Biochemist: A tryptophan sits on a helix at this site, near loops carrying prolines and a methionine. The target is a DUF1566 domain-containing protein from Neptunicella marina, and the design is an 83-residue minibinder.

Target sequence: MKILKIILGTLVLVSAWATADCQNNIPASINEDQYTQITGGMLRDNTNRLLWMRCAIGQTWNQTSGRCTGDAKPMNWQQALQLAHGYVFNQQTGWRLPNMKELNTIVERQCVRPAINEGLFPDTPADDFWTSTPSMTDPTKSWVVAFFNGSNATKTQTLFPYVRLVKTAD

Starting binder: NSLEVKTLEGGLKVIVFTFNGIRGLVYVLPYFFIHFDDDDDFDDYQYIPLEEAEKVLRKYIKKGYIDEEIKNKILEKLKELMQ

Co-folded model of the target and the binder:
Amino acid sequence: MKILKIILGTLVLVSAWATADCQNNIPASINEDQYTQITGGMLRDNTNRLLWMRCAIGQTWNQTSGRCTGDAKPMNWQQALQLAHGYVFNQQTGWRLPNMKELNTIVERQCVRPAINEGLFPDTPADDFWTSTPSMTDPTKSWVVAFFNGSNATKTQTLFPYVRLVKTAD
Amino acid sequence: NSLEVKTLEGGLKVIVFTFNGIRGLVYVLPYFFIHFDDDDDFDDYQYIPLEEAEKVLRKYIKKGYIDEEIKNKILEKLKELMQ
């Protein structure tokens, strides 16, 4: 009587944390000394005189963990513009959709998936983010920054990229 | 030189114009945004209320992006669309 030995292997599923893939042979494009962390999930860019929300719209800043919790909320371009108008966050007003120049300033070219400094902007979706900059050749399209790889593209304004808000700092 | 109003999918209104080969777009919400083909330094004019429209448009006349005629056409359309 042949005894069938069943080897029950433990499948260890390594959790794939969606963290940036950063290449040490590429110089980092973000200078962390340029930024001041502000309590309540804000980040001051001292060079460009901007105040950033550290979380994408739909996420919640957790001050204790330094993380953005929950799911980012995708929305179309008109919804993004209307949401930003009159938005109040941490008792501040003047929040707006960043233009293409402004949003490109937070791209970390050393990294992909997402192409951002995750110490400064944690839990960022590796996906398209709206800018306020329309396509000048097709008024139904607006520019996004693809934080998958840091590239720029136009997208039909009825599609549903993510949103990060900014304001002019004092 | 040309100017037209388009209604986009979802009801968003845009004024599309050309002045001296420069294309301009004015997106109309409860406020308006204005963008030009070769200048994207206008982000501080995001969310312009109608009562500020003439003041803002005159800055663009000074920069050579529009003239008095185009400004008046833009103002006419803004008054129609933002009421």

Structural biologist: That is target W77. The binder's strands lie against its helix and the loop around P134, while a binder loop reaches target R96. Every structure and outcome here is computed, with nothing measured at the bench. Each variant is compared with the template, the best design so far.

Biochemist: How would you characterise the effect of E9I+Y31S on binding?

Structural biologist: Very unfavourable, the prediction says. Binder loop residues E9 and Y31 rest against target T158 and H85, respectively. Removing a charge and an aromatic ring leaves no reliable placement for the binder, so I cannot apportion the loss.

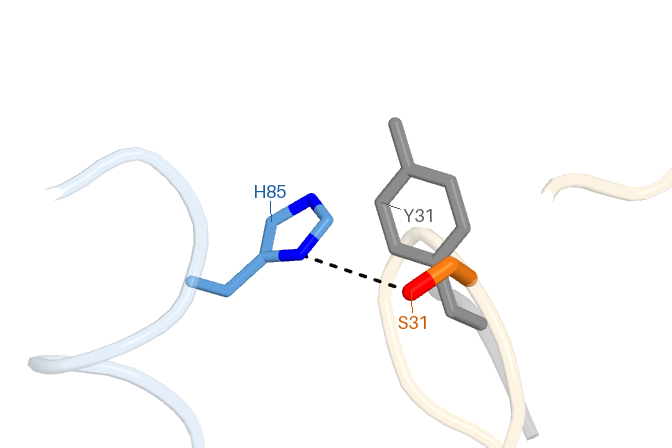
Y31S beside target H85, with the old side chain gray, the new one orange and target residues blue. Dashes in these pictures mark polar contacts in a single prediction; the text counts only contacts that most of the models share.

Biochemist: With H35P+Y47R, is binding tightened or loosened?

Structural biologist: Greatly loosened, by the look of the model. Binder H35, on strand 4, hydrogen-bonds to the target's S132 backbone and touches P134; proline, a poor strand residue, does neither. Binder Y47 lies against target L81, A84, H85 and R96. Arginine finds backbone hydrogen bonds at A84 and W95, but gives up the ring's packing and sets a positive charge beside R96. Either mutation could be costly.

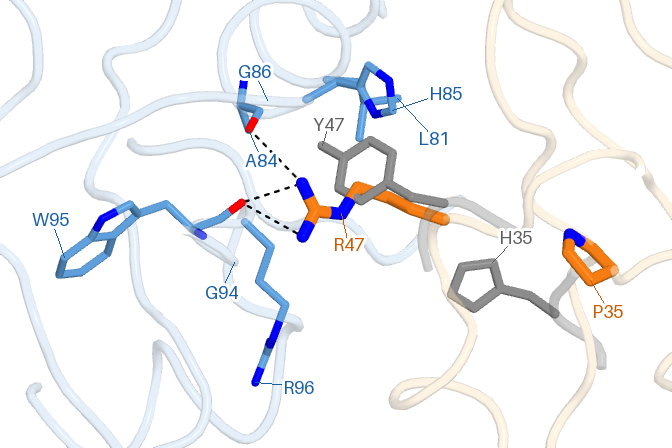
Y47R and H35P, with target residues including L81, A84, H85, W95 and R96.

Biochemist: Does L8R+L25Q bind more tightly than the template?

Structural biologist: No, it is predicted to bind far less tightly. Binder L8, on strand 1, meets target T140, and L25, on strand 3, covers target P134 and M136. The variant has no dependable pose, plausibly because polar side chains replace greasy ones at both spots.

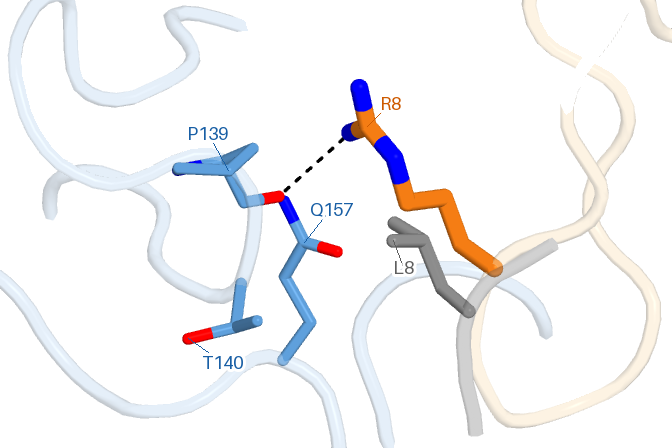
L8R near target P139, T140 and Q157.

Biochemist: What is the effect of L8N+L12I?

Structural biologist: Unfavourable: predicted binding suffers. Binder N8 keeps target T140 and adds a hydrogen bond to Q157. On strand 2, however, L12 touches target W77 and Q78, whereas isoleucine reaches only Q78. Several neighbouring contacts shift too. Losing the tryptophan may outweigh the new bond.

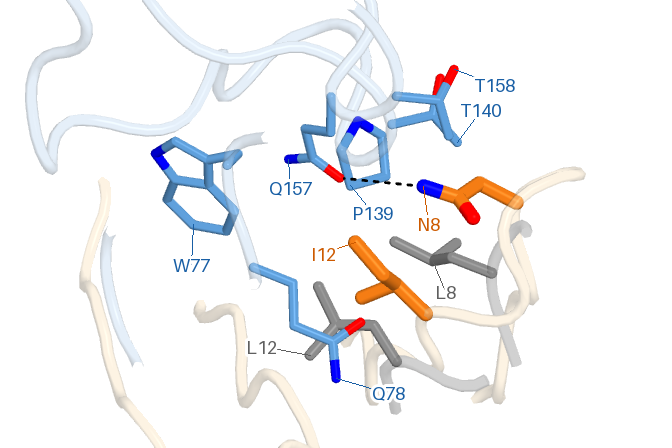
L8N and L12I, with target W77, Q78, T140 and Q157 among the residues drawn.

Biochemist: Does L8R+F33P tighten or loosen things?

Structural biologist: It loosens them sharply in the prediction. Binder L8 normally meets target T140 and F33 touches L81, but now the complex is too uncertain to read. Proline removes a backbone hydrogen-bond donor from strand 4 and may distort the sheet. Arginine at 8 again has a partner mutation, so its own cost is unknown.

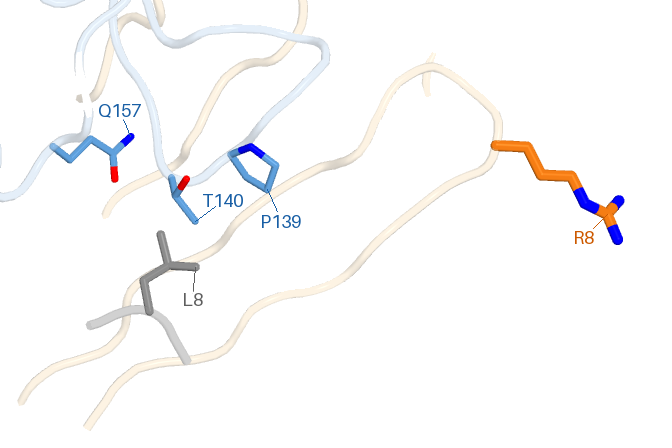
L8R near target P139, T140 and Q157, with the variant superimposed on the template's pose.

Biochemist: Is D37L+Y45E a tighter binder than the template?

Structural biologist: Yes, it is predicted to be tighter, and it becomes the template. Binder position 37, on strand 4, only grazes target M136 as either residue, and loop position 45 has no persistent contact. Elsewhere, binder L25 gains target P139 while F33 loses L81. Leucine may suit a neighbouring methionine better than aspartate does, but the contacts do not really explain the gain.

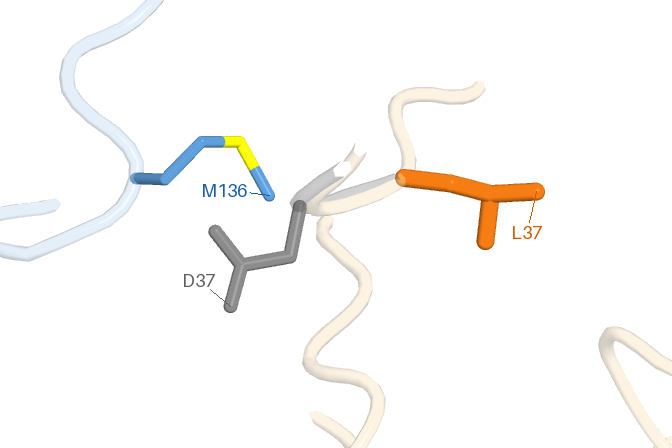
D37L beside target M136, with the old binder superimposed on the new pose.

Biochemist: How would you describe the effect of Q46I+V56F?

Structural biologist: Strongly unfavourable for computed binding. Binder Q46, in a loop, leans on target R96 and hydrogen-bonds to S132. Isoleucine's side chain cannot make that bond and only brushes L97 and S132. Binder L8, R23 and L25 also lose contacts, though others appear. Position 56, on the binder's helix, has no lasting target contact either way, so I suspect Q46I.

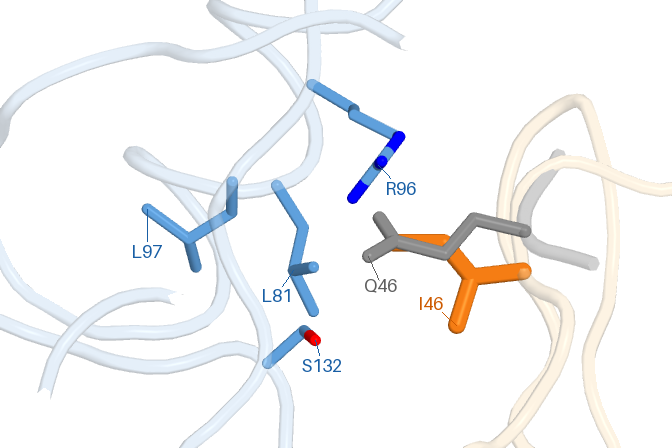
Q46I among target L81, R96, L97 and S132.

Biochemist: With L29Y+F42D, is the hold tighter or looser?

Structural biologist: Much looser, going by the model. Binder L29, on strand 3, fits against Q78, L81 and Q82 of the target helix. Tyrosine loses Q78, and binder Y27 slips off target P139, so the larger ring may displace the sheet. In the binder loop, F42 skims target N99, S132 and T133, and aspartate loses even that.

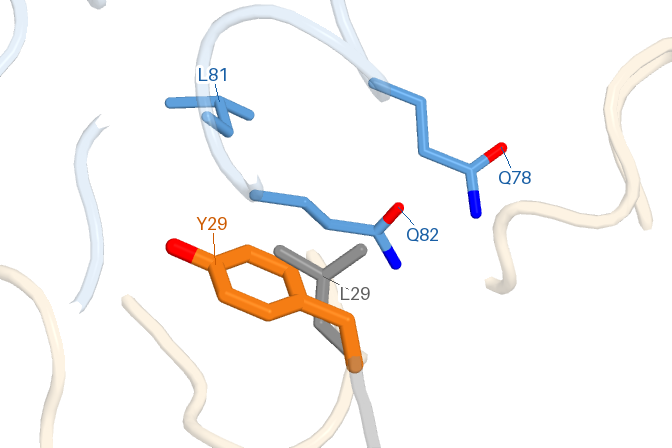
L29Y against target Q78, L81 and Q82.

Biochemist: Does L12E+F42K+Y47Q bind more tightly than the template?

Structural biologist: No, far less tightly by prediction, and no convincing pose emerges. Three nonpolar or aromatic binder side chains turn polar: L12 beside target W77 and Q78, F42 at the fringe, and Y47 against target H85 and R96. Lost packing is a likely cause, though the shares are unclear.

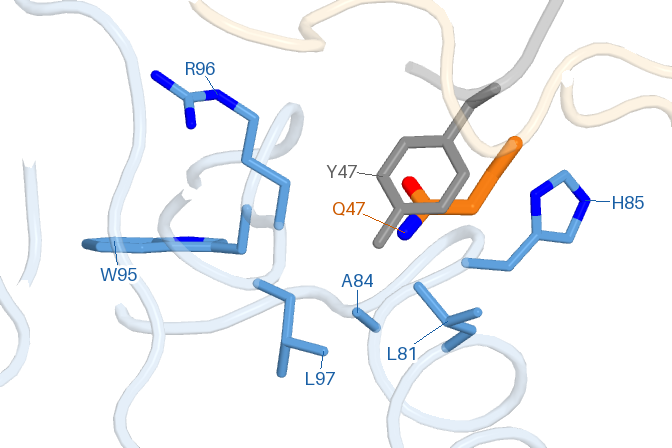
Y47Q with target residues including H85, R96 and L97.

Biochemist: What does L25M+F32Y+I34V do to binding?

Structural biologist: It is unfavourable, with weaker binding expected. Binder M25 retains leucine's contacts with target P134, M136 and P139. On strand 4, F32 and I34 both touch target L81; the more polar tyrosine keeps only H85, and the shorter valine falls out of reach. Binder F42 gains target K101 and E102, but apparently that cannot compensate for less cover on L81.

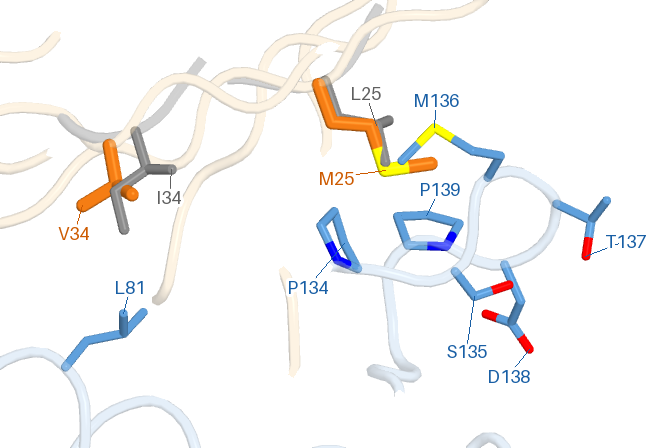
L25M and I34V, with target residues including L81, P134, M136 and P139.

Biochemist: Tightened or loosened with V14F+L25E?

Structural biologist: Heavily loosened, it appears from the prediction, which cannot settle on a placement. Binder V14, on strand 2, just reaches target P139, and phenylalanine may crowd it. Glutamate at binder position 25 would put a charge against target P134, M136 and P139, whose nonpolar side chains offer it no partner.

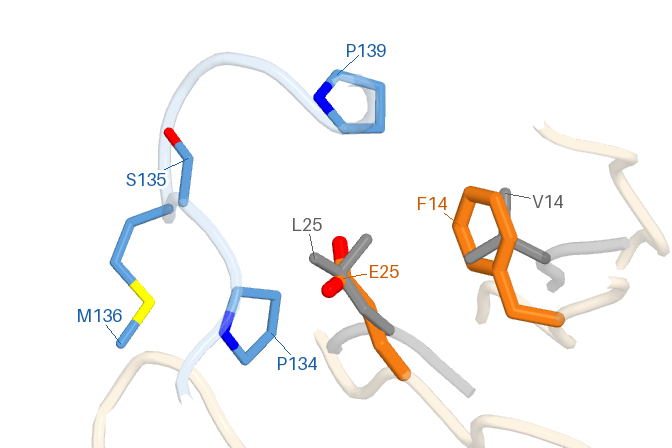
L25E and V14F near target P134, S135, M136 and P139.

Biochemist: Does T7I+Y31K+V56F hold the target more tightly than the template does?

Structural biologist: Yes, more tightly in the model, so this is the new template. Binder positions 7 and 56 make no stable target contact, and 31 only brushes target H85 as tyrosine or lysine. Binder F32 picks up target Q82. The effect may be indirect, since isoleucine suits a strand, but no mutation can be credited alone. It does suggest that the ring at 31 is dispensable here, and that V56F was not the main problem in Q46I+V56F.

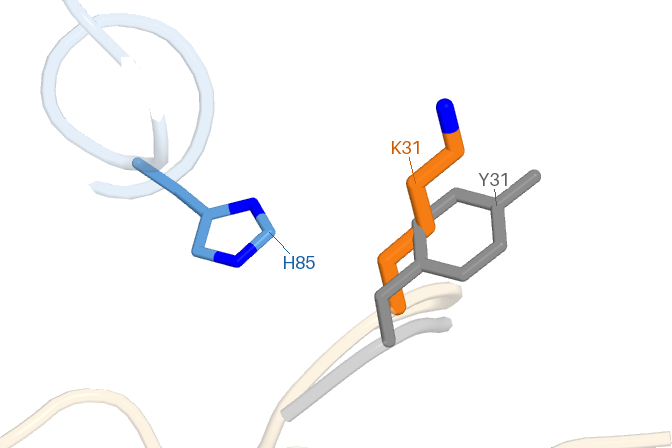
Y31K beside target H85.

Biochemist: How would you characterise L29Y+P30Y?

Structural biologist: Very unfavourable for predicted binding, with no trustworthy pose. Binder L29 again gives up its fit against target Q78, L81 and Q82 for a bulkier ring. P30 only grazes target Q82, but its rigidity may shape the binder's turn. Both variants carrying L29Y fare badly, which hints at limited room there.

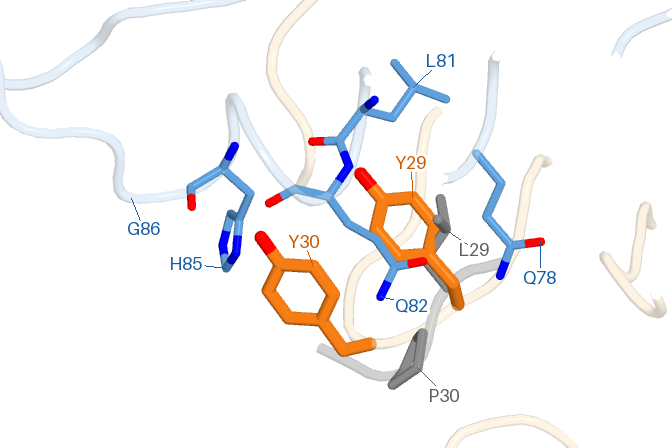
L29Y and P30Y near target Q78, L81, Q82 and H85, with the variant superimposed on the template's pose.

Biochemist: With I22R+Y60Q, is binding tightened or loosened?

Structural biologist: Tightened, by the look of the prediction, and both mutations join the template. Binder position 22 is on strand 3 and 60 is on the helix. Both become more polar, and neither has a consistent target contact before or after, so the interface offers no explanation.

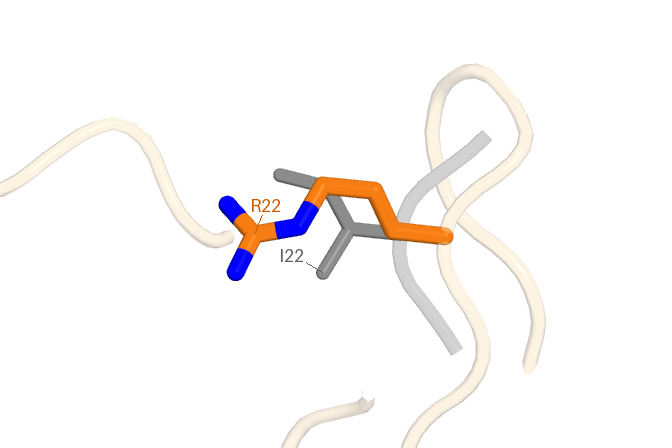
I22R, with no target residue near enough to be drawn.

Biochemist: Does L12Y+D43N+Y47E bind more tightly than the template?

Structural biologist: No, its computed binding is far weaker. Binder Y12 gains a hydrogen bond to the target's Q157 backbone but loses W77, and N43 drops a faint contact with target N99. Binder Y47 spans target L81, A84, H85 and R96 and bonds to the L97 backbone; glutamate holds only H85. New hydrogen bonds seem a poor exchange for that packing.

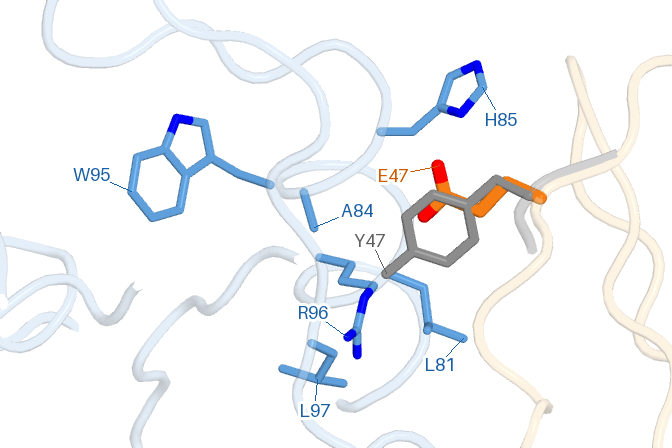
Y47E among target residues including L81, A84, H85, R96 and L97.

Biochemist: And the effect of L25I+F32R+D43G?

Structural biologist: Unfavourable, with a large predicted loss. Binder I25 keeps target M136 but loses P134 and P139, suggesting that shape matters as well as greasiness. Binder R32 hydrogen-bonds to target H85 and the L81 backbone, but lacks phenylalanine's packing against L81 and Q82. G43 remains peripheral, though glycine may make its loop floppier.

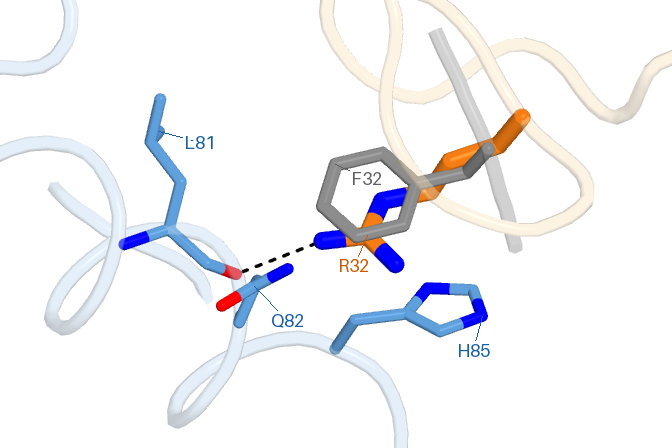
F32R beside target L81, Q82 and H85.

Biochemist: Is binding tightened or loosened by L8F+Y27F+F42L?

Structural biologist: Greatly loosened, as modelled. Binder Y27, on strand 3, hydrogen-bonds to target Q157 and the P139 backbone. Phenylalanine still touches W77 and P134, but loses both bonds and its contact with P139. Binder F8 adds P139 to T140, L42 loses a glancing contact with target K101, and other contacts rearrange. The missing hydroxyl is my leading suspect, though it is not tested alone.

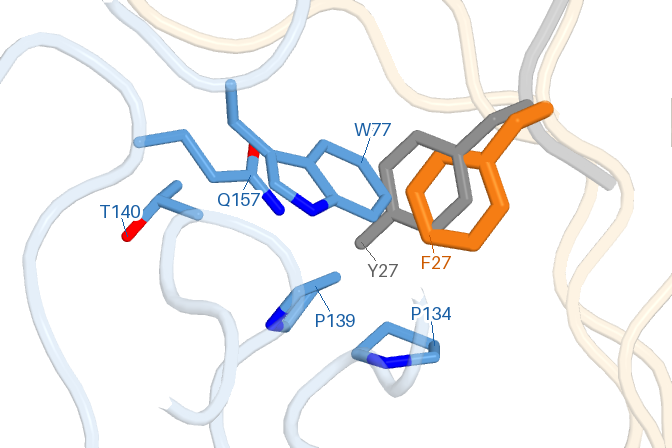
Y27F with target W77, P134, P139, T140 and Q157.

Biochemist: Which design comes out best overall?

Structural biologist: The one carrying D37L+Y45E, T7I+Y31K+V56F and I22R+Y60Q. Its interface is confidently modelled, and its predicted binding is far better than at the start.

Final binder: NSLEVKILEGGLKVIVFTFNGRRGLVYVLPKFFIHFLDDDDFDDEQYIPLEEAEKFLRKQIKKGYIDEEIKNKILEKLKELMQ

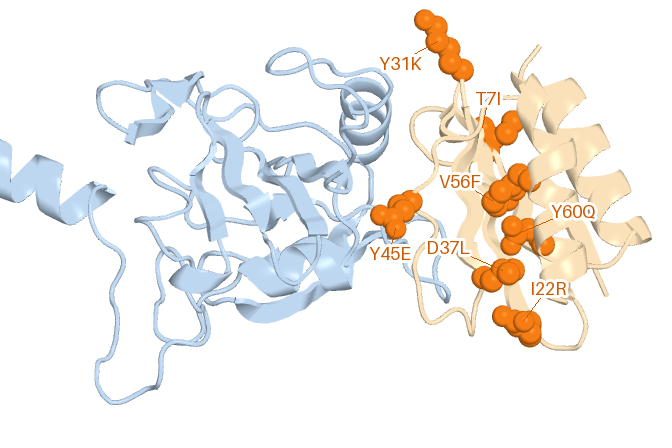
The final complex, with the target pale blue, the binder pale orange and side chains that differ from the start as orange spheres.

Biochemist: So what does this target want from a binder?

Structural biologist: The predictions favor a sheet with well-fitted nonpolar side chains: binder L12 against target W77 and Q78, L25 over P134, M136 and P139, and L29, F32 and I34 around L81. Binder L8 covers target T140, and F36 meets S132 and P134. They also favor tyrosine at binder positions 27 and 47, where a ring provides packing alongside hydrogen bonds: Y27 to target P139 and Q157, and Y47 to L97.

Polar contacts complete the final model. Binder R23 bonds to the target's M136 backbone, and E45 forms a salt bridge with target R96, although it also lies near the like-charged E102.

Because mutations come in groups, the warnings are inferences: avoid charged or polar replacements for the central leucines and aromatics, isoleucine at 12, 25 or 46, a bulky ring at 29, and proline in strand 4. The predicted gains come from changes at or beyond the edge of the interface, with its central side chains kept.